A binder for this site on the Sel1 repeat family protein of Gloeobacterales cyanobacterium ES-bin-313 faced a mixed chemical problem. The largely helical surface interspersed leucines and phenylalanines, which shed water readily, with asparagines and glutamates, which need hydrogen-bond partners when buried. The binder was a nanobody, numbered here sequentially along its chain. All structures and binding changes were computed, not measured.

Target: MSALREGIEAFEEGSFSAALVLLEPFALQGNAQAQCLLGNIYHLNLGGLGDPSKALFWYLSASQQGYSVATNNLAGLYLSGECGVEKDANRSKELYLKAREQGFIHA

Starting nanobody: QVQLVESGGGLVQAGGSLRLSCAASGIHYPQMWKAWYRQDPGKQRALVARIDMGRHQVYDDSVKGRFTISRDNAKNTVHLQMNSLKPEDTAVYYCNAAYRQKPMIYWGQGTQVTVSS

In silico complex, binder last:
Amino acid sequence: MSALREGIEAFEEGSFSAALVLLEPFALQGNAQAQCLLGNIYHLNLGGLGDPSKALFWYLSASQQGYSVATNNLAGLYLSGECGVEKDANRSKELYLKAREQGFIHA
Amino acid sequence: QVQLVESGGGLVQAGGSLRLSCAASGIHYPQMWKAWYRQDPGKQRALVARIDMGRHQVYDDSVKGRFTISRDNAKNTVHLQMNSLKPEDTAVYYCNAAYRQKPMIYWGQGTQVTVSS
Repeated sequence: MSALREGIEAFEEGSFSAALVLLEPFALQGNAQAQCLLGNIYHLNLGGLGDPSKALFWYLSASQQGYSVATNNLAGLYLSGECGVEKDANRSKELYLKAREQGFIHA
Repeated sequence: QVQLVESGGGLVQAGGSLRLSCAASGIHYPQMWKAWYRQDPGKQRALVARIDMGRHQVYDDSVKGRFTISRDNAKNTVHLQMNSLKPEDTAVYYCNAAYRQKPMIYWGQGTQVTVSS
């Protein structure tokens, strides 16, 4: 099992400290899925590991690569005004549309 | 397209009750957790209550015994019964749905709850 796969599985199992350690090297190397999962950990305070500045950083990194799920999650920050961005309904709407253009498909 | 729509917010006196409802459309998520978060001005959204498919419920300590989360999978709704309300419960409340197994997160538009003295 690859270290990336182990990090994703740790996230899925709720082992967020382990997920963070395993995923961070891949996020630093540009893996957009890893970046988005780190964003989720930091945004939602998963495992008590919340860090608003890091949440924004990782969502932006993944969104700038065209990773549609990160663009969708970034839109959610503007909806409420979190993680250092001000509430901006127009920006949120633009980002939800951009996520669809990037191929975001609802599960 | 997915939408989460909150309803049931409003102005109420301390000691009163409100029932928040959240209707989901565009998807049916029996395997997702569903939750209510609250946001105070200038703050991050914080968990109020969560319910999963196993009917396990998690509550913030400040609302235990006063708030009850419930879900209706047939109607694809989640509810928050808010009893014995206090001025400290004043906030914007957001409906949330998320998979544990996938990175997408869904939010409603928020509903204002205001509790007066």

The nanobody initially laid CDR3 across the target's N40, L44 and N73, while its framework met the target's S80 and E82. Each round altered the best design so far, called the parent.

## Round 1: R100F and P103T

Together, R100F and P103T were predicted to be strongly affinity-reducing. In the parent's CDR3, R100 had hydrogen-bonded to the backbone of target E12, and P103 had rested against target C36, L37 and V69. The variant had no reliable pose, and neither change could be singled out.

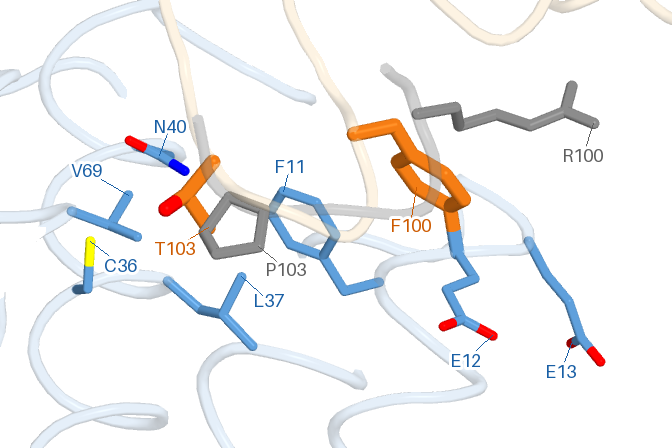
R100F and P103T near target E12, C36, L37 and V69, with old side chains gray, new ones orange and target residues blue. Only one of the repeated predictions is pictured each time, with dashes for its possible hydrogen bonds; the text follows the consensus of the predictions, so the two can differ.

## Round 2: Y106R

Once Y106R was introduced, the nanobody became a much weaker predicted binder. This CDR3 tyrosine had lain against target F104 and H106, hydrogen-bonding to the latter. No dependable pose remained, suggesting that a flexible cation was a poor substitute among aromatic rings.

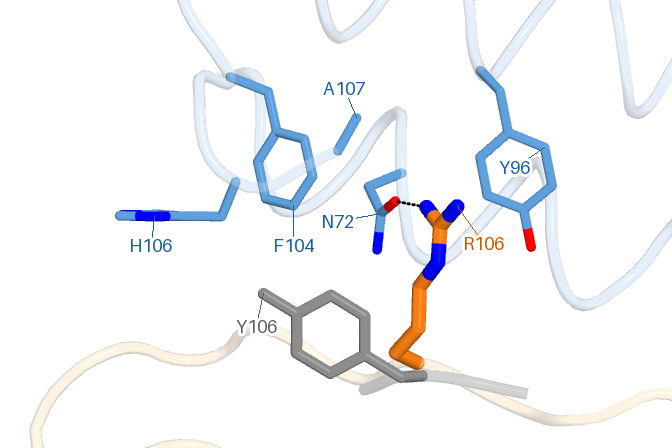
Y106R with target F104, H106 and A107.

## Round 3: P103F

P103F was expected to bind far more loosely than the parent, and its placement was uncertain. Besides its nonpolar contacts, the proline had made backbone hydrogen bonds to target N40 and N73. A phenyl ring may have been too bulky for that close approach.

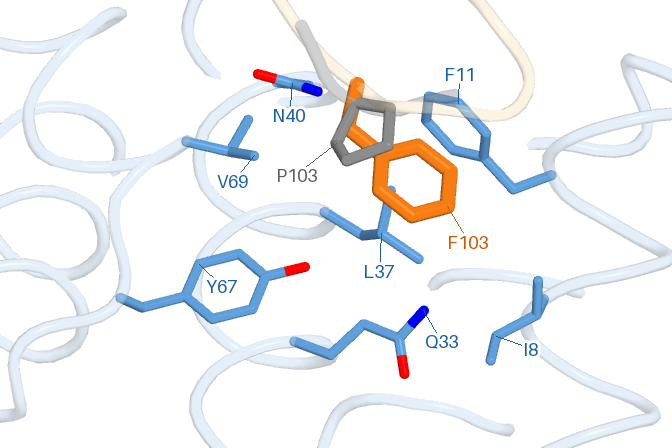
P103F with target L37, N40 and V69.

## Round 4: P103T

Predicted affinity fell sharply with P103T alone, again without a credible pose. Threonine's branched, partly polar side chain apparently could not replace proline against target C36, L37 and V69. This change sufficed to reproduce the loss in round 1, leaving R100F unjudged.

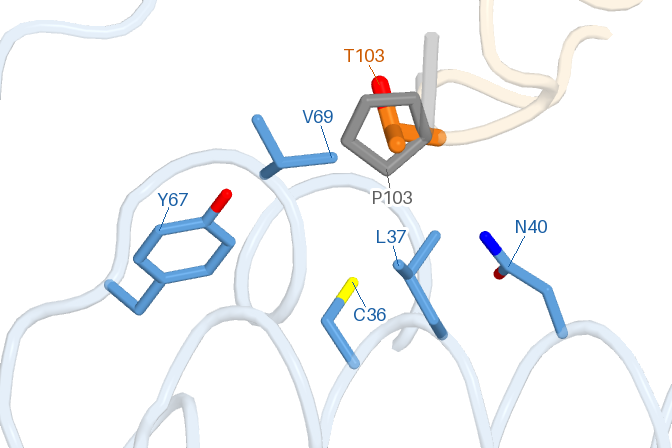
P103T with target C36, L37 and V69.

## Round 5: I27M and R100I

With I27M and R100I, the predicted advantage went to the parent. In CDR1, I27 had grazed target H106 and A107, whereas methionine found no lasting contact. Isoleucine at 100 still touched target E12 but lacked arginine's hydrogen bond. Either change could have been responsible, and new contacts from binder W33 to target F16 and L46 did not compensate.

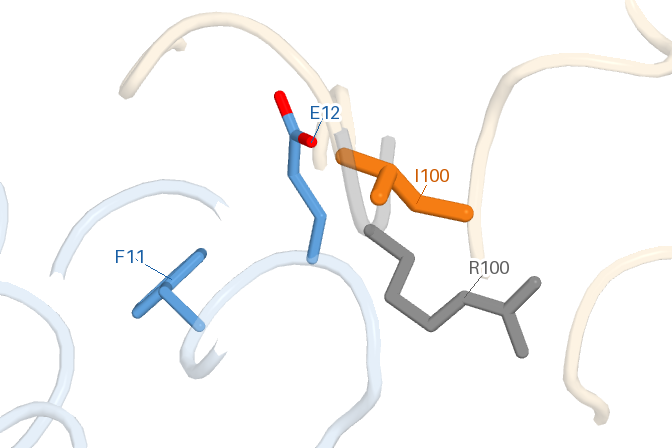
R100I with target F11 and E12.

## Round 6: P103Y

P103Y brought a large loss in computed affinity. The model could no longer settle on a pose, so, as with phenylalanine, an aromatic ring seemed too large for proline's place beside target L37 and V69.

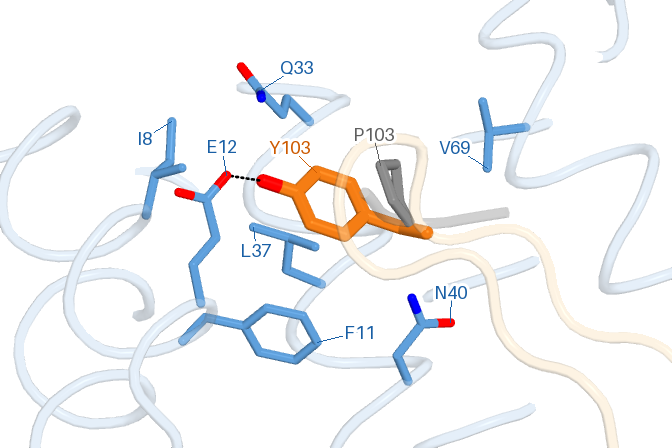
P103Y with target L37, N40 and V69.

## Round 7: I105R

I105R was classed by the prediction as severely affinity-reducing. This CDR3 isoleucine had nestled against target N40, L44 and N73, with backbone hydrogen bonds to N72 and N73. Arginine gave no trustworthy pose, plausibly because it brought charge into a sheltered position.

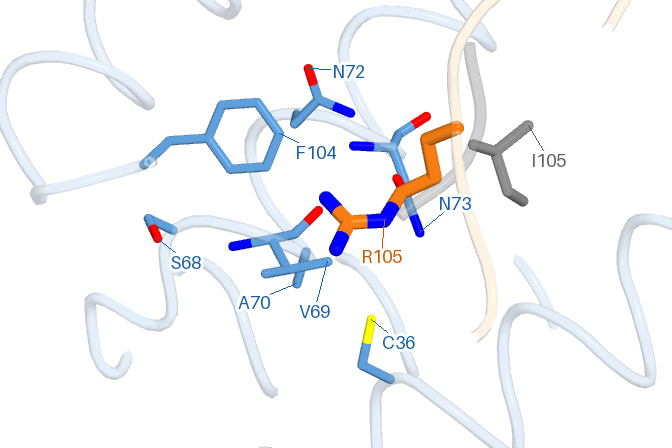
I105R, laid onto the earlier design's pose, with target N72, N73 and F104.

## Round 8: P103S

With P103S in place, modelled binding weakened. Serine preserved the backbone hydrogen bonds to target N40 and N73 but gave up proline's contacts with C36, L37 and V69. It was apparently small enough to permit the pose, yet offered nothing in return.

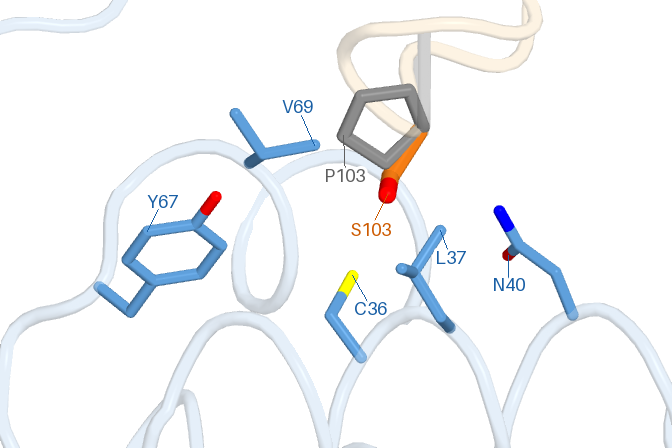
P103S with target C36, L37, N40 and V69.

## Round 9: P103G

P103G was predicted to bind more tightly and became the parent. Glycine kept the same backbone bonds as serine and surrendered the same packing, while binder W33 gained contact with target F16. Contacts alone did not explain the difference; lacking a side chain, glycine may have let the loop adopt a more comfortable conformation.

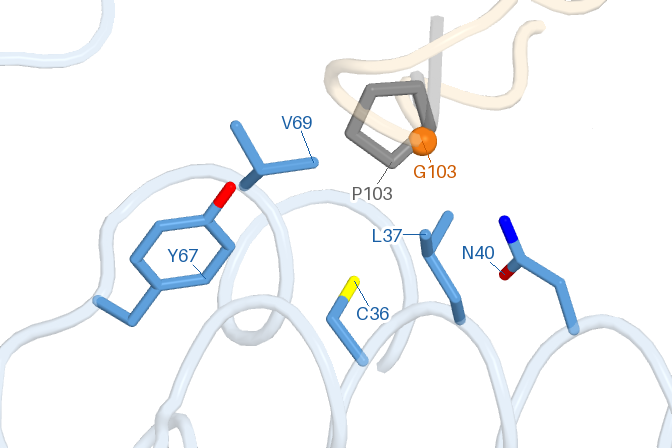
P103G with target C36, L37, N40 and V69.

## Round 10: Y29L and R100F

Computed affinity rose following Y29L and R100F, and both were carried forward. Neither residue at CDR1 position 29 held a stable contact with the target. Arginine at 100 had by now only leaned on target E12, whereas phenylalanine reached F11, N40, L44 and L46, a largely nonpolar patch suited to a ring. That was the likelier source of the gain, although the changes were not separated. Meanwhile, binder I105 lost its contacts with target N40 and L44 and its backbone bond to N72.

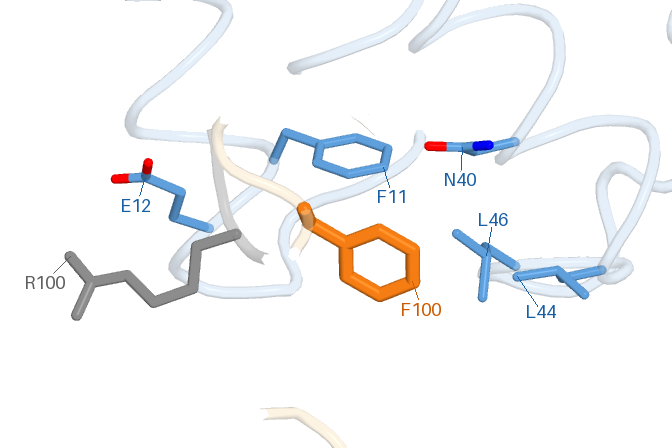
R100F with target F11, N40, L44 and L46.

## Round 11: I105L

Between I105L and the parent, the prediction favored the variant, which was retained. Isoleucine had been left touching only target N73; leucine also reached L44 and restored the backbone hydrogen bonds to N72 and N73. Moving the branch one carbon outward probably let an equally hydrophobic side chain fit better.

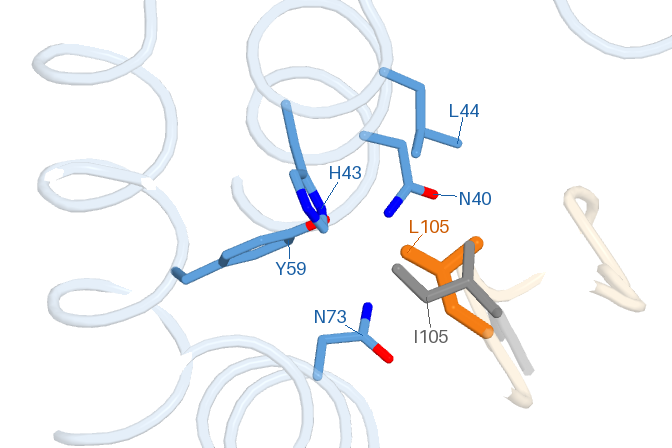
I105L with target N40, L44 and N73.

## Round 12: I27N

Variant I27N showed a loss in predicted affinity. Only glancing contacts with target H106 and A107 disappeared at that position, but binder W33, Y99 and F100 each lost packing too. Since methionine had also accompanied a decline, isoleucine may have helped support the neighboring loops.

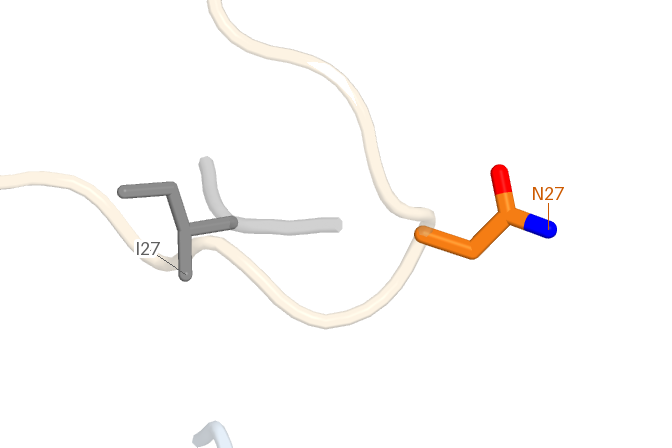
I27N, with the old binder laid onto the new pose and no target residue near enough to draw.

## Round 13: G103S

G103S was judged affinity-reducing in the model. Serine kept both backbone bonds and added contact with target C36, but binder W33 parted from target E12 and F16, and binder F100 from target N40. Even a small side chain seemed to disturb nearby packing, despite some new contacts elsewhere.

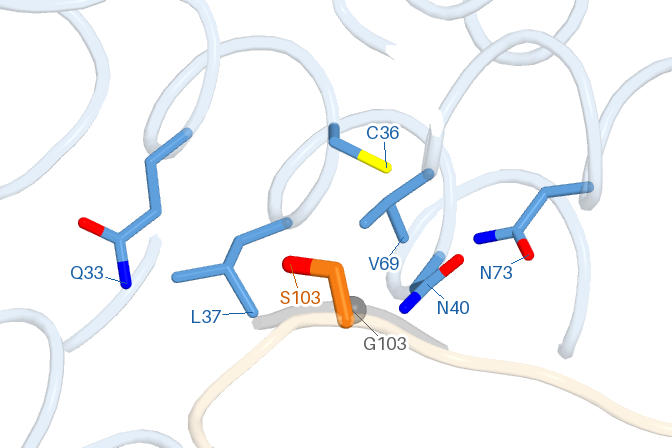
G103S with target C36, N40 and N73.

## Round 14: G103T

Once G103T was made, predicted binding became far weaker. Threonine touched target L37 and retained the backbone bonds, but binder F100 lost both target N40 and L46. The extra methyl group plausibly worsened the crowding inferred for serine.

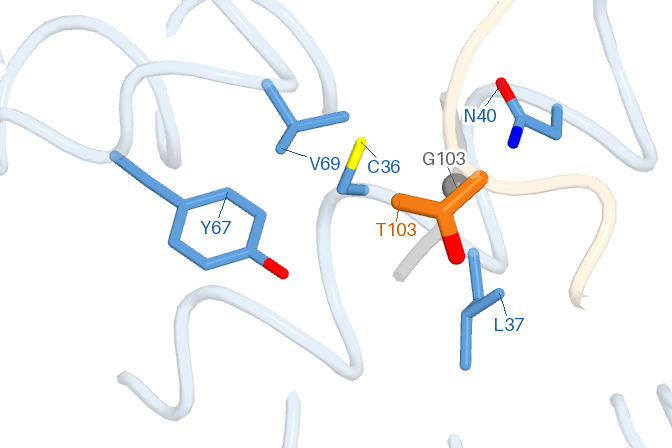
G103T with target C36, L37 and N40.

## Round 15: K102T and L105D

K102T with L105D was expected to bind much more loosely, and the pose shifted. In CDR3, threonine traded lysine's backbone bond to target Y67 for contact with I8 and a hydrogen bond to E12. Aspartate kept none of leucine's contacts. Burying a carboxylate beside target L44 would have been costly, though its effect was not isolated.

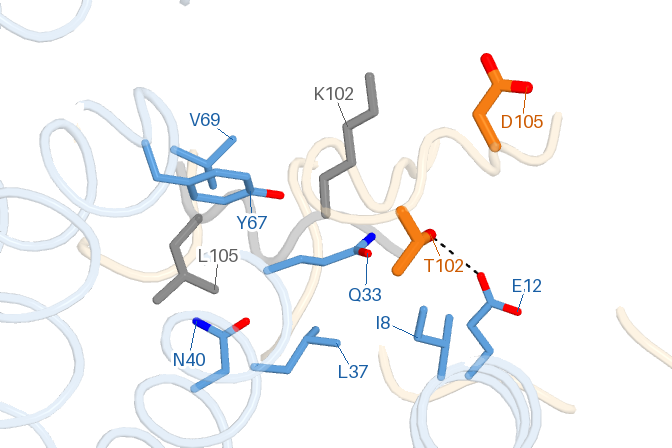
K102T and L105D with target I8, E12 and Y67.

## Round 16: K102P and L105W

Modelled affinity dropped steeply following K102P and L105W. Proline touched target V69 but, having no amide hydrogen, could not donate a backbone bond, and the one to Y67 vanished. Tryptophan spread over target H43, L44, Y59, N73, G76 and L77 and hydrogen-bonded to Y59, yet leucine's backbone bonds to N72 and N73 were gone. Broader packing may have come at the expense of main-chain alignment, with either change potentially responsible.

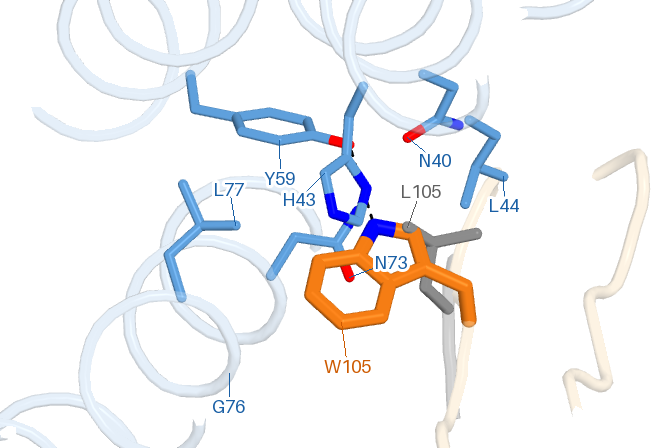
L105W with target H43, L44, Y59 and N73.

## Round 17: R50E

Against R50E, the parent held a large predicted advantage. This CDR2 arginine had only brushed target F16 and L46; glutamate made no persistent contact, and binder F100 lost target N40. These small differences did not explain the outcome, although an added negative charge might have been unwelcome on an acidic target.

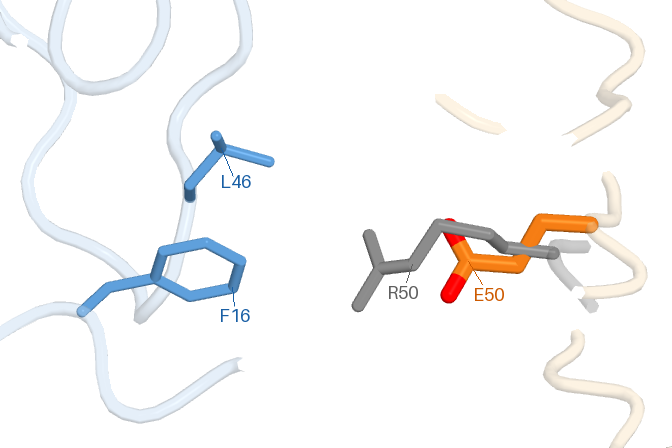
R50E with target F16 and L46.

## Round 18: W33L and L105Y

The variant carrying W33L and L105Y suffered a large loss in computed affinity and adopted another pose. In CDR1, tryptophan had covered target E12 and F16, whereas leucine merely skimmed L44 and L46. Tyrosine at 105 lost leucine's packing and backbone bonds, only grazing target A107. A shrunken contact at one position or excess bulk at the other could have displaced the binder.

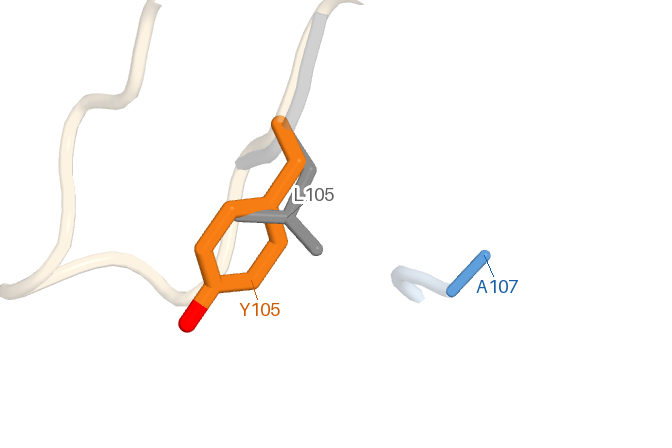
L105Y, with the old binder laid onto the new pose, beside target A107.

## The resulting interface

The best design emerged from round 11 and carried Y29L, R100F, P103G and I105L. Its interface was modelled with confidence, and its predicted binding far surpassed that of the start.

Final nanobody: QVQLVESGGGLVQAGGSLRLSCAASGIHLPQMWKAWYRQDPGKQRALVARIDMGRHQVYDDSVKGRFTISRDNAKNTVHLQMNSLKPEDTAVYYCNAAYFQKGMLYWGQGTQVTVSS

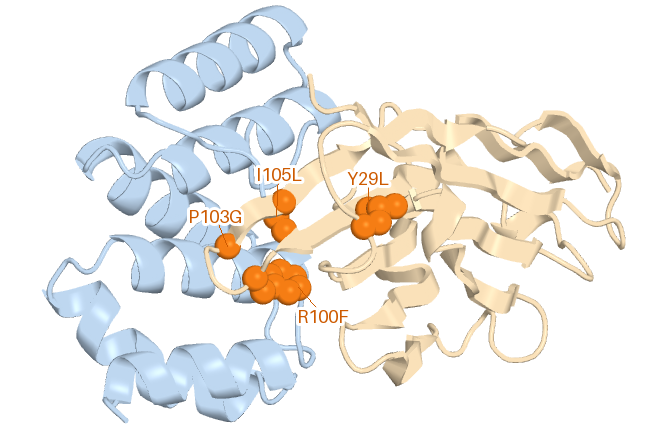
The final complex, with the target pale blue, the binder pale orange and side chains differing from the start as orange spheres.

The predictions favored a CDR3 whose main chain met the target's asparagines: glycine at 103 bonded to N40 and N73, and leucine at 105 to N72 and N73. Around that core, they favored binder rings, with F100 on target F11, L44 and L46, Y106 on target F104 and H106, and W33 on target E12 and F16, although the evidence for F100 and W33 came from paired changes. Binder Q39, Q44 and R45, never varied, supplied polar contacts around target S80 and E82, including a salt bridge from R45.

The predictions disfavored every side chain tried at binder position 103, especially branched or aromatic ones, along with arginine at 105 or 106 and, in paired changes, aspartate or large rings at 105. They also favored keeping binder I27 and R50, however little these touched the target.